Nanobody design against the Aestuariicella outer-membrane lipoprotein carrier protein

The target was this carrier protein, or possibly one domain of it: MKNIRMLALTVLTVWWGACASNAFAASAAEKLTEQLAPLTAITGRFTQIQKDAEGDVFSRSSGTFTMQRPGMLRWETLEPFPQLLVTDGNKIWLYDEDLEQVTISSVDEQLNQTPAIIFSGELKQIKQQFDVYTKDGARFSLKPKGSGEVYQRLDIEFENNLIKRMMILDGFGQTTEFALTDVTATAVKPLSHFQFQAPQGTDVLVHE

The starting nanobody was: EVQLVESGGGLVQAGGSLRLSCVASGIDIDIAYLAWYRQPPGNERDWVATIFGDFIKYADSVKGRFTVSRDNAKNTLYLQMNSLEPEDTATYYCWDEFFEIWGQGTLVTVSS

Residues are numbered sequentially along each chain, not by an antibody scheme. All structures were computed, as was every verdict on whether a replacement helped, hurt or preserved binding.

The starting design sat mainly against the target's strands. In CDR1, I27, D28 and I31 lay against target Y133, and D28 and D30 formed salt bridges with target K143. In CDR2, F52 and F55 reached target L169 and A53, respectively. CDR3 residues F98 through I101 covered the area around target K135, R139 and S141. Each trial modified the parent sequence, meaning the best design up to that point.

1. F55N with F98N scored far below the parent sequence, and the variant could not be placed reliably. Binder F55 had touched target A53, F172 and G173, while F98 had covered target R139, F140, S141 and D155. Exchanging two aromatic rings for small amides probably gave up too much buried surface.

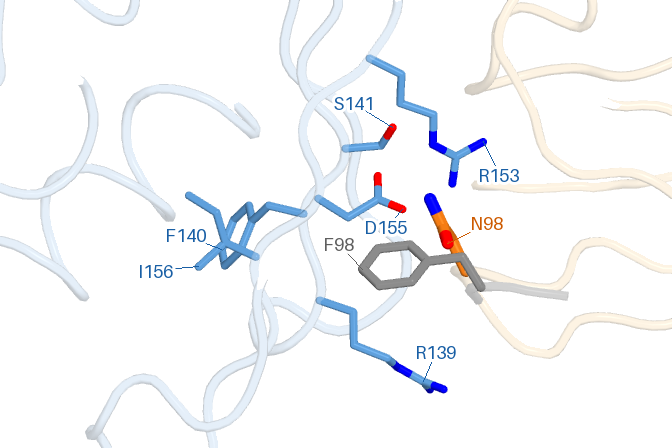
F98N laid onto the earlier pose near target R139, F140 and D155, with the old side chain gray, the new one orange and target residues blue. Each close-up shows one of several predicted models, with close polar atoms joined by dashes; a bond that most other predictions lack is treated as absent in the text.

2. I31L and F98M also scored far below the parent sequence, with no dependable pose. Binder I31 had rested against target Y133 and K143. Both replacements stayed hydrophobic, so shape may have mattered: flexible methionine cannot reproduce the flat face of F98.

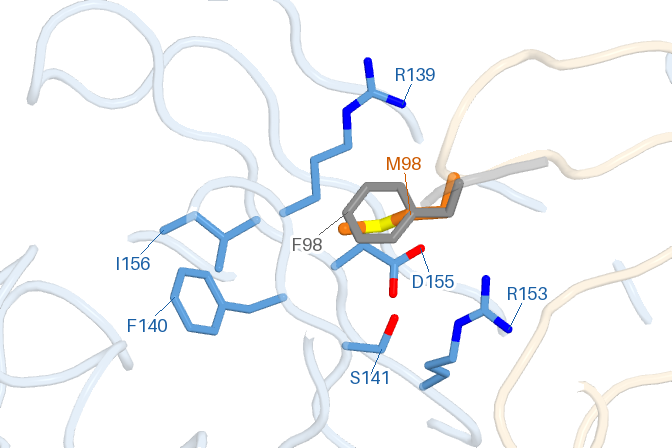
F98M beside target R139, F140, S141 and D155.

3. Combining I31E with F52I gave a design that scored far below the parent sequence and had no clear placement. Glutamate put a charge where the binder's isoleucine had met target Y133, and CDR2 lost the ring touching target L169. Either change could have been responsible.

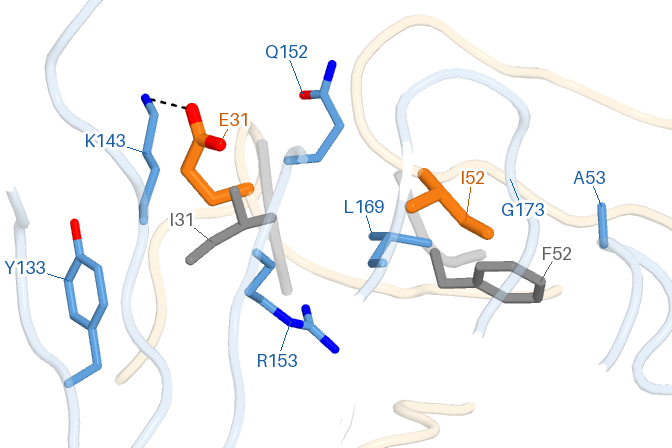
I31E and F52I with target Y133, K143 and L169.

4. I31L with F55Q scored above the parent sequence, and both were carried forward. Binder L31 kept a backbone hydrogen bond to target R153 but shifted its contacts from target Y133 and K143 to Q152 and L169. Binder Q55 left target F172 and G173, touched E54 and hydrogen-bonded to the backbone of A53, plausibly a good use of an amide beside an exposed loop. Binder V2 gained contact with target T134, while losses included the binder's D30 salt bridge and I27 contact. Since leucine was tolerated here, F98M became the likelier culprit in trial 2.

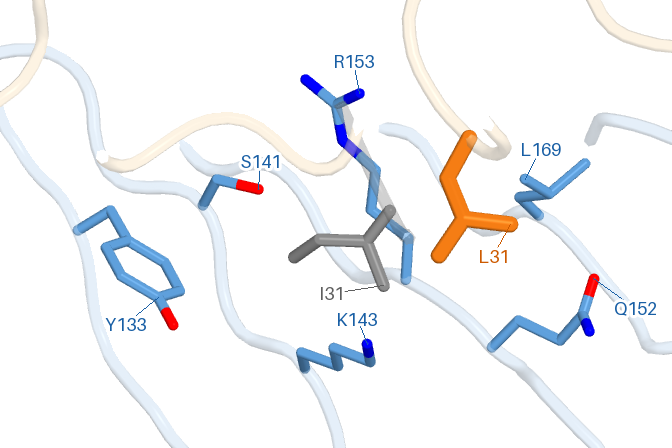
I31L among target Y133, K143, Q152, R153 and L169.

5. The pair F52Q and Q55I scored below the parent sequence. Binder F52 had by now been lying against target L169 and T175, whereas glutamine found no lasting contact. Isoleucine at binder position 55 still touched target E54 but lost the hydrogen bond to target A53. The swap appeared to put polar and nonpolar chemistry in less suitable places.

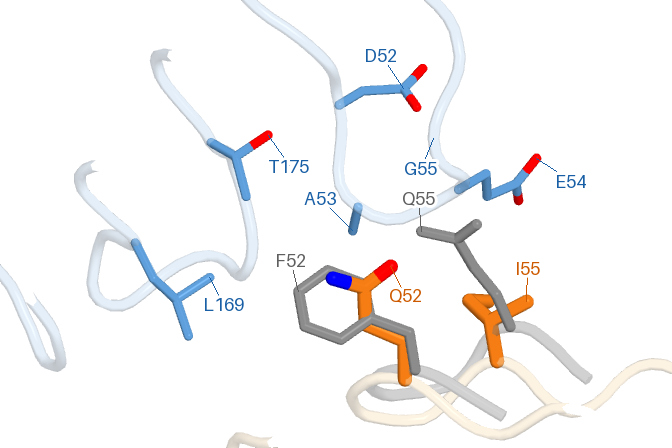
Q55I and F52Q with target A53, E54, L169 and T175.

6. E97R together with I101L scored far below the parent sequence and yielded no trustworthy pose. Binder E97 had only grazed target R165, and I101 had leaned on target K135. An arginine facing that basic surface may have been repelled, though the sparse contacts did not explain so large a drop.

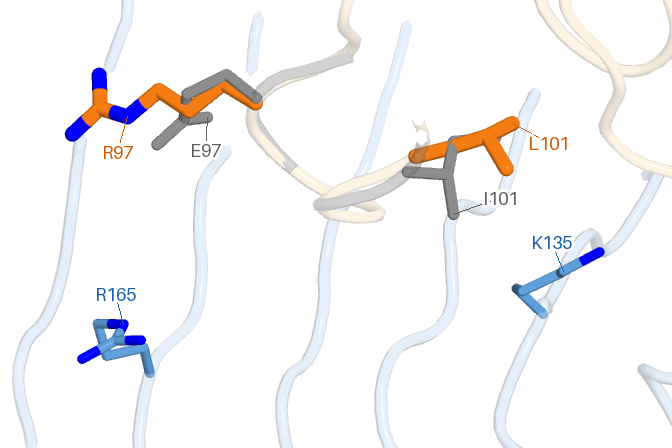
E97R and I101L with target K135 and R165.

7. With G53R and E100K, the design scored above the parent sequence, and both replacements were kept. Binder G53 had made no steady contact, but the long arginine reached target Q152 with a hydrogen bond. Binder K100 still lay against target R139, without glutamate's salt bridge. Binder F99 lost its backbone hydrogen bond to that arginine, while V2 gained one to target K135. The new bonds may have outweighed the losses, and the salt bridge seemed dispensable.

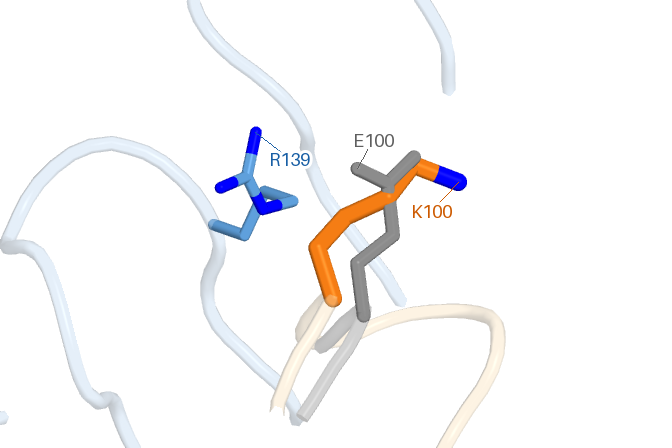
E100K beside target R139.

8. G26S and Y33Q scored above the parent sequence and were carried forward. Binder G26 had scarcely met target Y133, while serine rested against it, perhaps also steadying CDR1. Neither tyrosine nor glutamine at binder position 33 held a target contact. Serine offered the more visible explanation, but an indirect effect of Q33 remained possible.

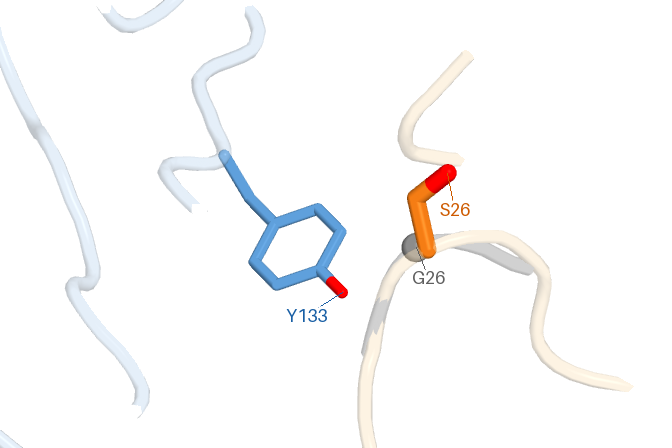
G26S beside target Y133.

9. Two reversions, S26G and L31I, scored below the parent sequence. The binder's glycine again only brushed target Y133. Binder I31 kept all the partners L31 now had, target K143, Q152, R153 and L169, although F98 lost touch with target I156. The contacts pointed more toward position 26, without ruling out a cost from isoleucine's different branching.

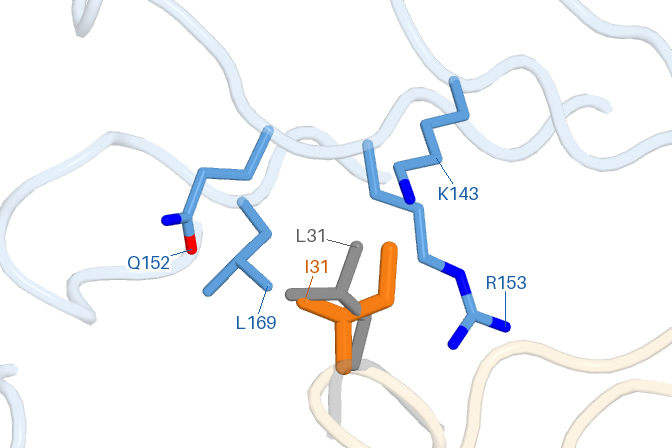
L31I among target K143, Q152, R153 and L169.

10. Paired with K100D, S26G again scored below the parent sequence. Contact with target Y133 faded, and the short aspartate hardly reached target R139 despite its complementary charge. Binder F99 recovered its backbone hydrogen bond to that arginine, but F98 lost target S141 and I156. The repeated decline supported serine at position 26 without isolating it.

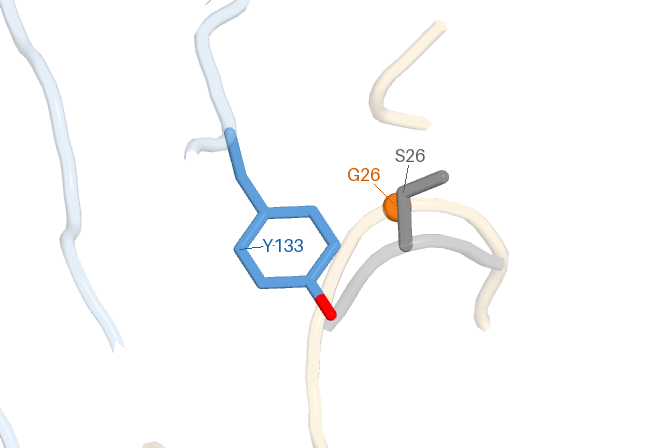
S26G beside target Y133.

11. A32Q with F98N scored far below the parent sequence, leaving the pose uncertain. Binder A32 had only just touched target R153, and glutamine may have crowded that spot. Asparagine again removed the ring that spanned target R139 to I156, a plausible cause shared with trial 1.

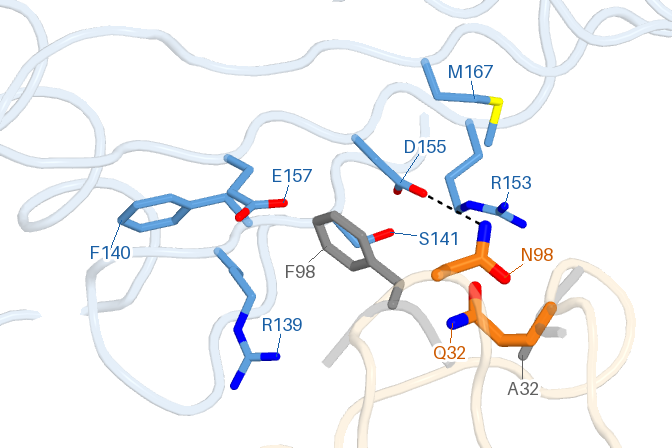
F98N and A32Q with target R139, F140, R153 and D155.

12. The replacements F99W and K100F scored far below the parent sequence, and no reliable pose emerged. Binder F99 had fitted among target Y133, T134, R139 and S141, a space that may be too tight for tryptophan. Phenylalanine also replaced a flexible, charged side chain next to target R139, so the effects could not be separated.

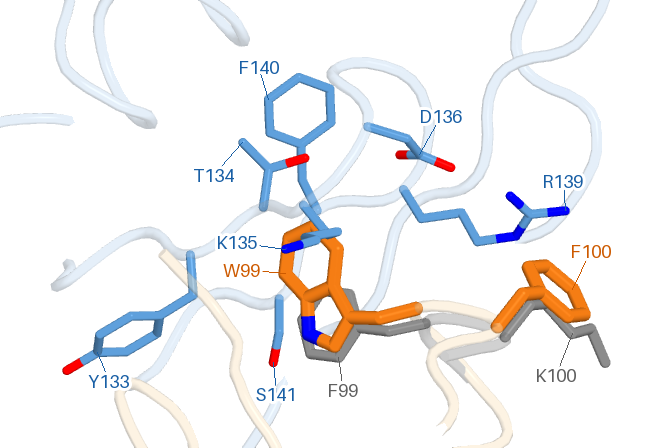
F99W and K100F laid onto the earlier pose near target Y133, T134, R139 and S141.

13. F98H and K100N scored below the parent sequence. Binder H98 touched target F140 and D155 and hydrogen-bonded to the F140 backbone, but lost R139, S141 and I156. Binder N100 fell almost out of reach of target R139, though F99 regained its backbone bond there. Histidine was the only replacement at position 98 seen with a credible pose, suggesting that a flat ring preserved part of the fit.

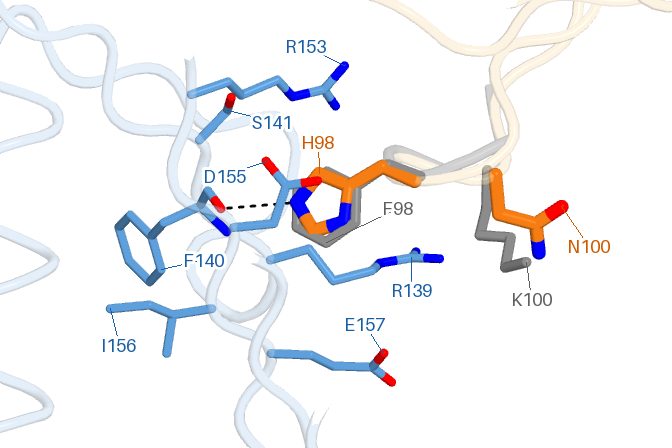
F98H and K100N with target R139, F140, S141 and D155.

14. Introducing L31Y and R53Y produced a design that scored below the parent sequence. Binder Y31 hydrogen-bonded to target Q152 but left K143, which binder D28 now leaned against. Binder Y53 gave up arginine's bond to target Q152 for one to the G171 backbone, and touched F172 and G173. Binder F98 lost target I156. These new contacts did not pay off, perhaps because the bulkier rings disturbed the fit elsewhere.

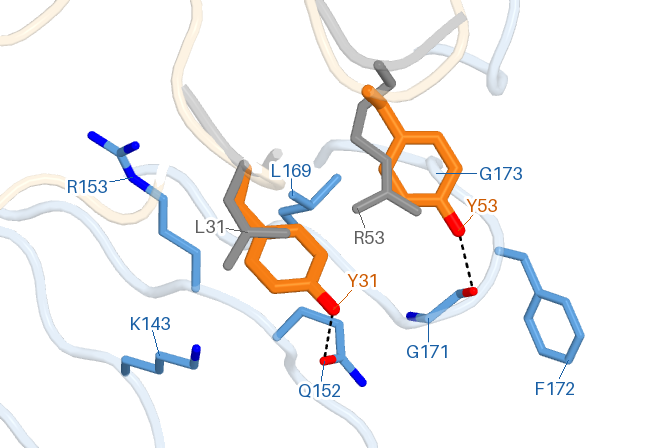
L31Y and R53Y with target Q152, R153, G171 and F172.

15. F52Y plus F98L scored far below the parent sequence and could not be positioned with confidence. Tyrosine added a hydroxyl to the binder ring that had met target L169 and T175. Leucine, like methionine earlier, offered hydrophobicity at binder position 98 without a flat face, which may have been insufficient.

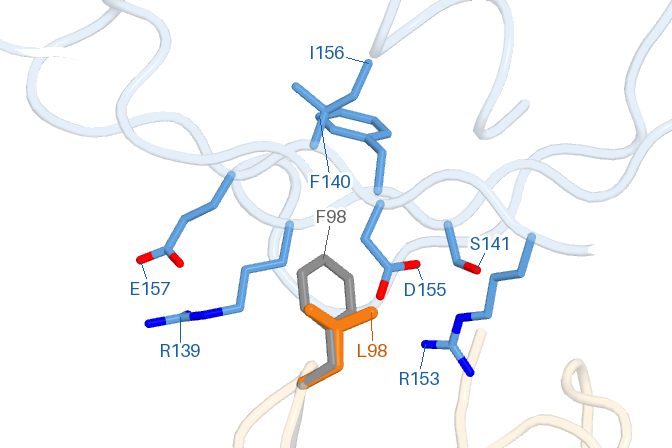
F98L laid onto the earlier pose near target R139, F140, D155 and I156.

The best design came from trial 8 and carried G26S, I31L, Y33Q, G53R, F55Q and E100K. It scored far above the start, with a moderately confident predicted interface.

Its sequence was: EVQLVESGGGLVQAGGSLRLSCVASSIDIDLAQLAWYRQPPGNERDWVATIFRDQIKYADSVKGRFTVSRDNAKNTLYLQMNSLEPEDTATYYCWDEFFKIWGQGTLVTVSS

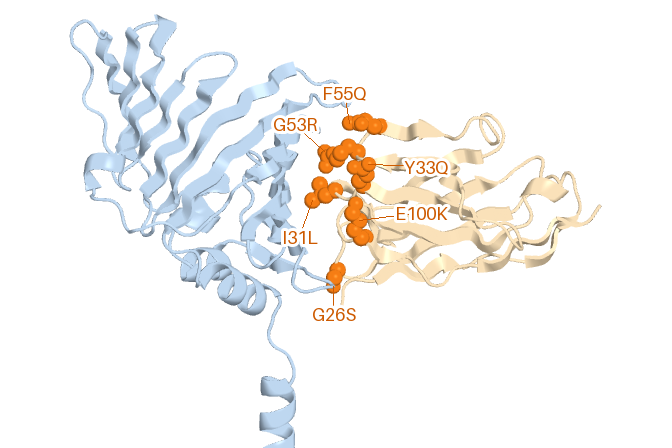
The final complex, with the target pale blue, the binder pale orange and side chains that differ from the start as orange spheres.

The predictions favored phenylalanine at binder positions 98 and 99, covering the target's strands around Y133, R139, S141 and D155, and at position 52 against target L169 and T175. Around these rings, they favored serine at binder position 26 against target Y133, leucine at 31 beside target Q152 and L169, and long hydrogen-bonding side chains at 53 and 55, reaching target Q152 and the A53 backbone. Binder D28 kept its salt bridge to target K143, and V2 and I101 flanked target K135. At binder position 100, reaching target R139 seemed to matter more than opposing its charge.

Every replacement came in a pair, so these preferences remain inferences. The predictions argued most consistently against replacing binder F98 or F52. More tentatively, they disfavored extra bulk at binder positions 31, 32 and 99, an acid at 31, arginine at 97, and short or aromatic side chains at 100.